# Substitutions in a minibinder against an HNH motif protein

The target was an HNH endonuclease signature motif containing protein from an uncultured Cellulosilyticum species, possibly a single domain of it. The site was a stretch of short helices and loops near the middle of its sequence, and the binder was an 87-residue helical minibinder.

Target sequence: MDYKECYGCRKMMPKSNKGCYCPECRGSITESKKQYSVKAETEKVYKSDQWRRTKEEALKRSHYMCEVCEHMGIVKRADAVHHIIKVADGNNSTHFDLNNLVCVCDKHHRKIEGLNKNELIGYLSDLLG

Starting binder: MSELEEEILRVAREVAEDDSPFSSLKEEKTRLFDLVVEYLEEAGVIDREDSSEEIFDAVQQFYEIKRRTPGDREAFAEEFLRYLMSQ

The two are predicted to dock like this:
Amino acid sequence: MDYKECYGCRKMMPKSNKGCYCPECRGSITESKKQYSVKAETEKVYKSDQWRRTKEEALKRSHYMCEVCEHMGIVKRADAVHHIIKVADGNNSTHFDLNNLVCVCDKHHRKIEGLNKNELIGYLSDLLG
Amino acid sequence: MSELEEEILRVAREVAEDDSPFSSLKEEKTRLFDLVVEYLEEAGVIDREDSSEEIFDAVQQFYEIKRRTPGDREAFAEEFLRYLMSQ
């Protein structure tokens, strides 16, 4: 039976296999292409005029304050506007929805940046009401 | 006193009655800061498109004046308007 080398992992596979990659490596390439496409679409949202306007509306709604600090009784300027449903996980109806945005200072931005959706909703539960 | 200044005093008295800094009277606070933007724009202090620094400064003064005028909505409103007039 004739064999050929996978271009990705160098493991031998049957010559009947379609293409140059074994099924495992083909799956990894597909996932990489998917991640690149999501990154490109996310960048388009953040560069859009609609995002610029939506971001400013969110800041005006919060009076340019960090909403987490405000809930704690502290006046602190917002440094970022954060999506509750991240751009990578959402669509145009969540990207520009003011109810999907929270204004935060650098400290709270760093704290929430690593949270997944459920963790973030739990953290912000009093603000989201 | 102008019509705008009288409205600022009226709304400032209303929001001063809220002793909670965190949650209530959000619509009234938004109304007040909309009037602040209008006032500062009319005075030539700001451009409405580029006013974030002045709005945040007004928010800081709102809370600072509220702290030093506890329970005195008239003193709060007069001091807040005086701050705006000095800008």

All structures were predicted, and effects on binding were judged by scoring those models, with nothing measured. Each step was made on, and compared with, the best design so far, called the template.

## Step 1: Q60V

Binder Gln60, in helix 3, only grazed target Val75. Changing it to valine left predicted binding about the same, so the template stayed. Valine made equally little contact, suggesting a peripheral position.

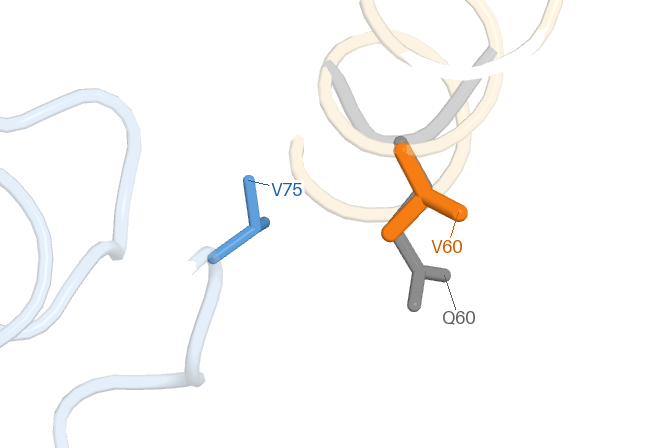
Q60V beside target Val75, with the old side chain gray, the new one orange and target residues blue. Each close-up shows one of several predicted models, with close polar atoms joined by dashes; some don't hold up in repeat predictions, and the text doesn't count them.

## Step 2: V11L, S23P, F33L

Binder Val11 and Ser23 had no consistent target contact, while Phe33 in helix 2 rested against target His63. The variant was predicted to bind more weakly and was dropped. It could not be placed confidently on the target, leaving no contacts to explain the loss.

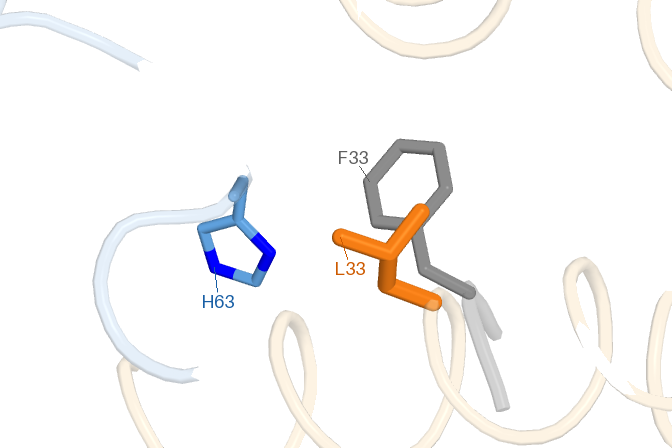
F33L near target His63.

## Step 3: I55W, Q60E

In helix 3, binder Ile55 lay against target Tyr64, and Gln60 brushed target Val75. These substitutions gave a large predicted loss and were discarded. No reliable binding mode emerged. Tryptophan may have been too bulky, though the added negative charge could also have contributed.

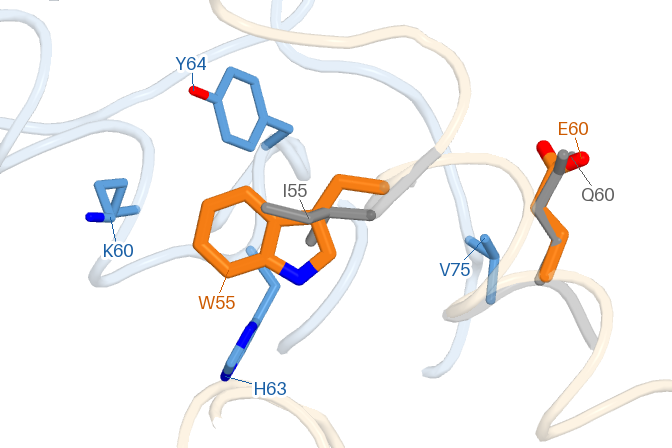
I55W and Q60E with target Lys60, His63, Tyr64 and Val75.

## Step 4: F22L

Binder Phe22, in helix 2, sat against target Glu70 and Gly73. With leucine there, the design was predicted to bind more tightly and became the template.

Leu22 touched target His63 and formed a backbone hydrogen bond to target Glu70. Binder Ser23 also hydrogen-bonded to that glutamate, and binder Leu25 reached target Arg61. The smaller, more flexible side chain may have let this end of the helix settle better.

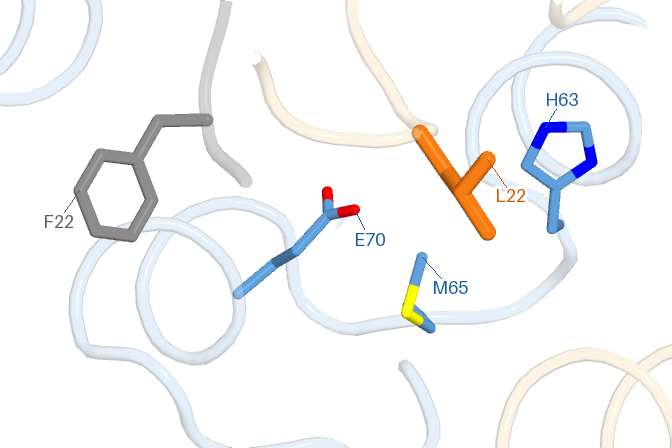
F22L with target His63, Met65 and Glu70, the old binder overlaid on the new pose.

## Step 5: T30S, F33L, V59A

In this template, binder Thr30 had no persistent contact, Phe33 touched target His63, and Val59 touched target His63 and Met65. Shrinking all three produced a large predicted gain, and the variant became the template.

The binder shifted. Ser30 skimmed target His63, Leu33 stayed against it, and Ala59 kept target Met65. The backbone hydrogen bonds from binder residues 22 and 23 to target Glu70 disappeared. Instead, binder Lys26 formed a salt bridge with target Glu67 and lay against Glu70, while binder Lys29 hydrogen-bonded to target His63. Less bulk probably allowed the lysines to engage, but no single substitution could be credited.

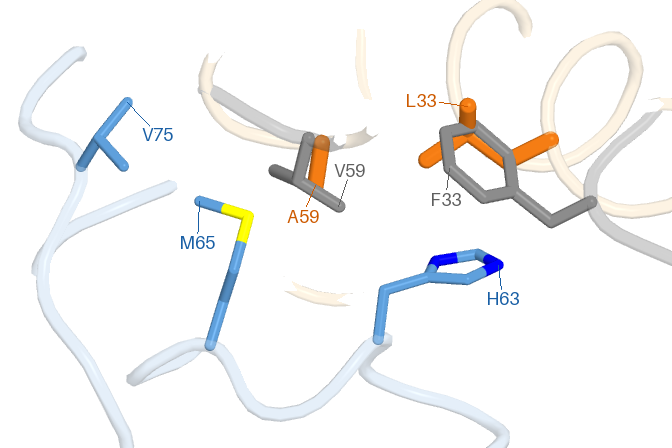
V59A and F33L with target His63, Met65 and Val75.

## Step 6: S23P, S52P, E53D

Binder Ser23 lightly touched the target from Glu70 to Gly73. At the start of helix 3, binder Ser52 contacted target Tyr64 and hydrogen-bonded to target Arg77, which binder Glu53 only grazed. The combination was computed to be unfavorable and was set aside.

Pro52 kept target Tyr64, and salt bridges formed from Asp53 to target Arg77 and from binder Glu49 to target Lys60. However, Pro23 had no steady contact, and both binder lysines lost interactions gained in step 5, which perhaps outweighed the new pairs.

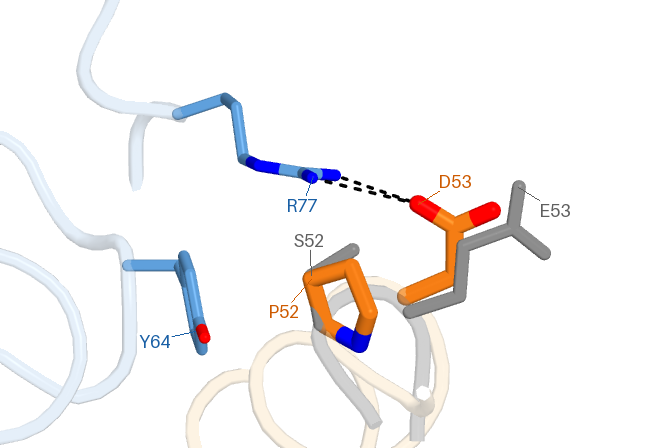
S52P and E53D with target Tyr64 and Arg77.

## Step 7: K26W, L33Y, I55Q

Binder Lys26 paired with target Glu67, Leu33 touched target His63, and Ile55 lay against target His63 and Tyr64. The variant was predicted to bind far worse, so the template stood.

The pose moved, with Trp26 finding no stable partner. Tyr33 touched target Lys60 and His63, while Gln55 kept only Tyr64. Binder Lys29 also lost its bonds to target His63 and Glu70. Lost charge pairing and added bulk were both plausible causes.

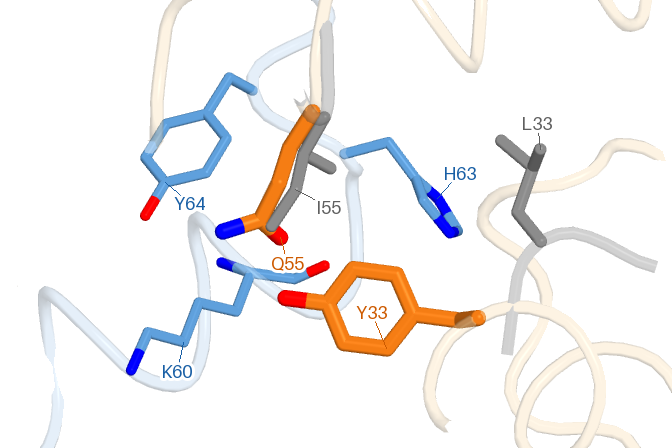
I55Q and L33Y with target Lys60, His63 and Tyr64.

## Step 8: K26G, R48K, A59E

Binder Lys26 contacted target Glu67 and Glu70, loop residue Arg48 made a backbone hydrogen bond to target Lys60, and Ala59 met target Met65. The result was far inferior by the score and was rejected.

Its placement was uncertain. Glycine removed a charge partner and tends to weaken helices, while glutamate put a charge beside a hydrophobic methionine. Either could have hurt.

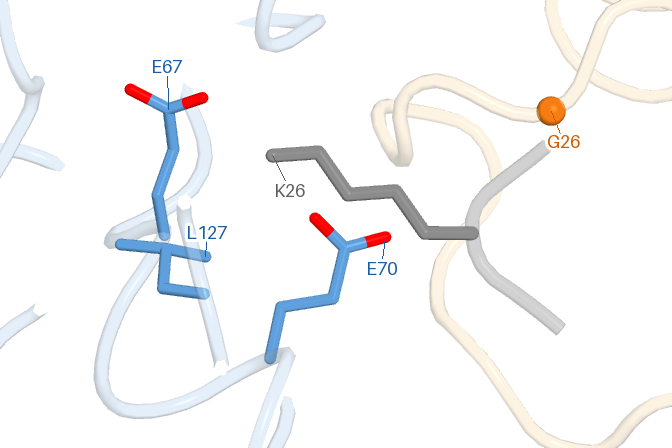
K26G with target Glu67, Glu70 and Leu127, the variant overlaid on the earlier pose.

## Step 9: S52P

Binder Ser52 touched target Tyr64 and hydrogen-bonded to target Arg77. Proline alone brought a predicted loss and was not kept.

Pro52 retained the tyrosine contact but had no hydroxyl for the arginine. Binder Glu49 paired with target Lys60, while binder Lys29 and Arg48 lost hydrogen bonds. Leaving target Arg77 without a good polar partner may have been the cost.

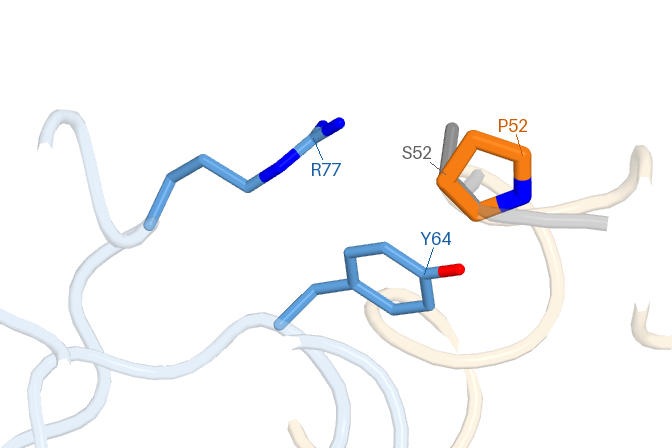
S52P with target Tyr64 and Arg77.

## Step 10: S30D, L33F

Binder Ser30 grazed target His63, and Leu33 rested on it. This pair was predicted to bind much more weakly and was discarded.

Asp30 only brushed target Arg61 and His63, and Phe33 still touched the histidine. Binder Lys26 lost target Glu67 and Glu70, and binder Lys29 lost its hydrogen bond to target His63. The restored ring may have undone the fit from step 5, or the aspartate may have diverted the lysines.

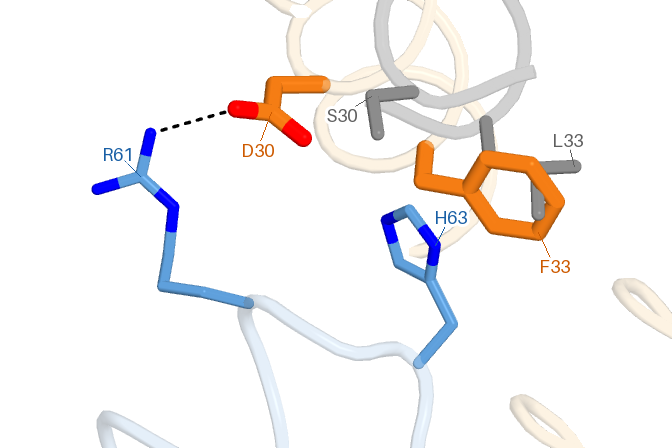
L33F and S30D with target Arg61 and His63.

## Step 11: Y63F

Binder Tyr63, in helix 3, lay against target Met65, Glu70 and Val75 and hydrogen-bonded to Glu70. Removing its hydroxyl caused a large predicted loss, so tyrosine stayed. The variant had no dependable pose. Since the ring remained, the hydrogen bond was probably an important anchor.

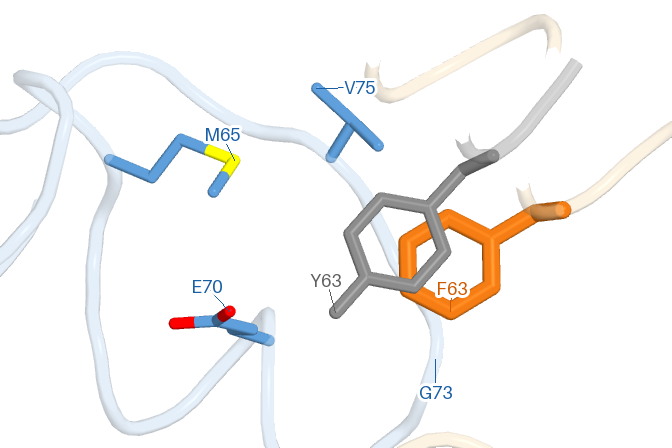
Y63F with target Met65, Glu70, Gly73 and Val75.

## Step 12: K29Y

Binder Lys29 hydrogen-bonded to target His63 and formed a salt bridge with target Glu70. Tyrosine was computed to be strongly unfavorable and was rejected. The binder no longer had a confident position. A rigid, neutral ring presumably could not replace a flexible, positive chain serving both partners.

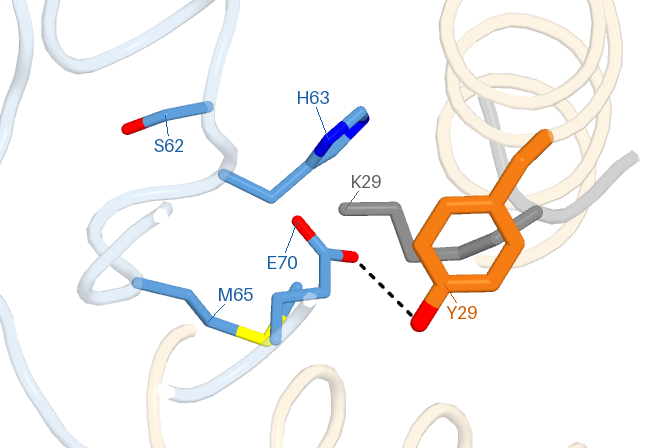
K29Y with target Ser62, His63, Met65 and Glu70.

## Step 13: S23Q

Binder Ser23 skirted target Glu70 through Gly73. Glutamine made no real difference to predicted binding, and the template was unchanged. Gln23 reached target His71, but that contact apparently added little.

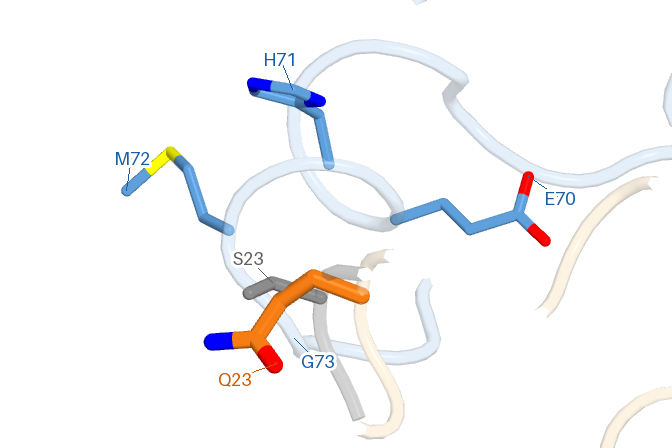
S23Q with target Glu70, His71, Met72 and Gly73.

## Step 14: S23P, I55V

Binder Ser23 sat loosely beside that same stretch, while Ile55 contacted target His63 and Tyr64. Together the substitutions were predicted to bind far worse and were dropped. No trustworthy pose was found. Proline may have constrained the start of helix 2, or valine may have filled its space less well.

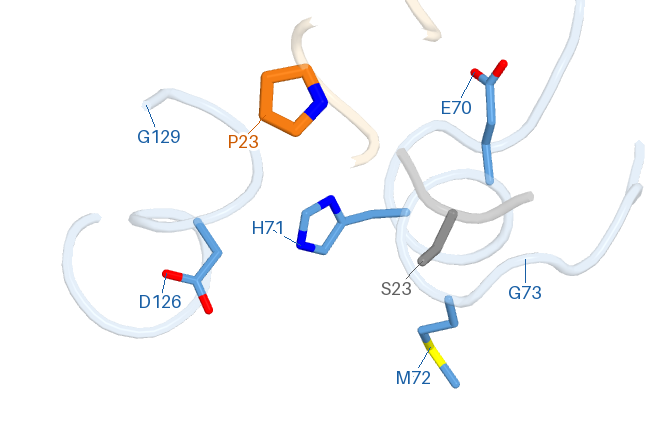
S23P with target Glu70 through Gly73, Asp126 and Gly129, the variant overlaid on the earlier pose.

## Step 15: S52P, E53D

Binder Ser52 contacted target Tyr64 and Arg77, and Glu53 hardly reached the arginine. This pair was predicted to bind better and became the template.

Pro52 kept target Tyr64, and Asp53 formed a salt bridge with target Arg77. Binder Glu49 paired with target Lys60 as binder Arg48 let go, and binder Lys29 gained a hydrogen bond to the backbone of target Ser62.

Compared with step 9, E53D turned a predicted loss into a gain, probably by giving the arginine a partner again. It was never tested without Pro52. Step 6 differed only by S23P, implicating that proline in the earlier loss.

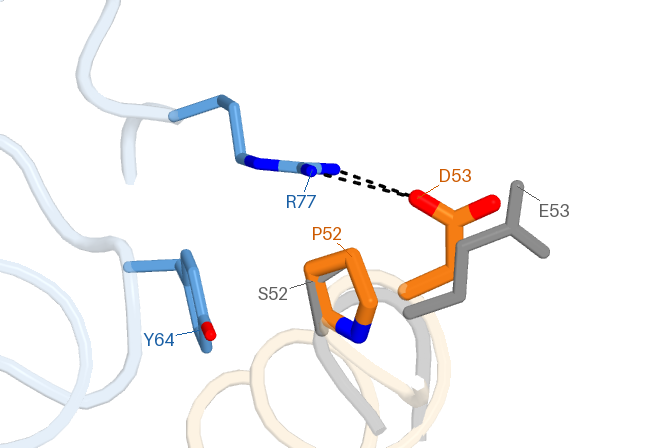
S52P and E53D with target Tyr64 and Arg77.

## Step 16: L9A, S23P, I55V

Binder Leu9, in helix 1, made no steady target contact. Ser23 now touched target Met72, and Ile55 lay against target His63 and Tyr64. The variant was far inferior by the score and was not adopted.

Ala9 stayed off the interface, Pro23 touched target His71, and Val55 kept both partners. Binder Lys29 lost its bond to target Ser62. These modest changes did not explain so large a loss.

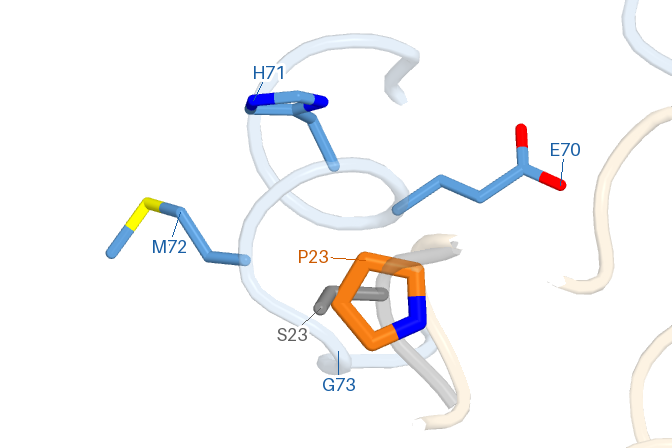
S23P with target Glu70, His71, Met72 and Gly73.

## What this target wants from a binder

The best design came from step 15 and carried F22L, T30S, F33L, S52P, E53D and V59A. It had a confidently modelled interface and was predicted to bind far better than the starting binder.

Final binder: MSELEEEILRVAREVAEDDSPLSSLKEEKSRLLDLVVEYLEEAGVIDREDSPDEIFDAAQQFYEIKRRTPGDREAFAEEFLRYLMSQ

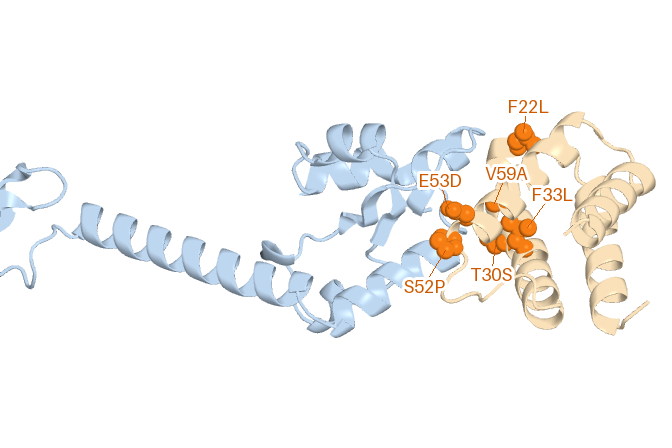
The final complex, with the target pale blue, the binder pale orange and side chains that differ from the start as orange spheres.

The predictions favored hydrophobic side chains from helix 3 at the center. Binder Ile55 covered target His63 and Tyr64, while binder Phe56, never varied, spanned target Tyr64, Met65 and Val75 through Arg77. Binder position 63 called for tyrosine, with its ring on target Met65 and Val75 and its hydroxyl toward Glu70.

Around that center, they favored complementary charges: binder Lys26 and Lys29 for target Glu67 and Glu70, binder Glu49 for target Lys60, and binder Asp53, alongside Pro52, for target Arg77. Leucine was preferred to phenylalanine at binder position 22, and the smaller Ser30, Leu33 and Ala59 were favored as a group. Glutamine at binder position 23 and valine at 60 were tolerated.

The predictions argued against removing the hydroxyl of binder Tyr63, putting tyrosine at 29, placing proline at 23, or using Pro52 without Asp53. Every variant that replaced binder Lys26 or Ile55 was also predicted to bind far worse, although those substitutions always came with others.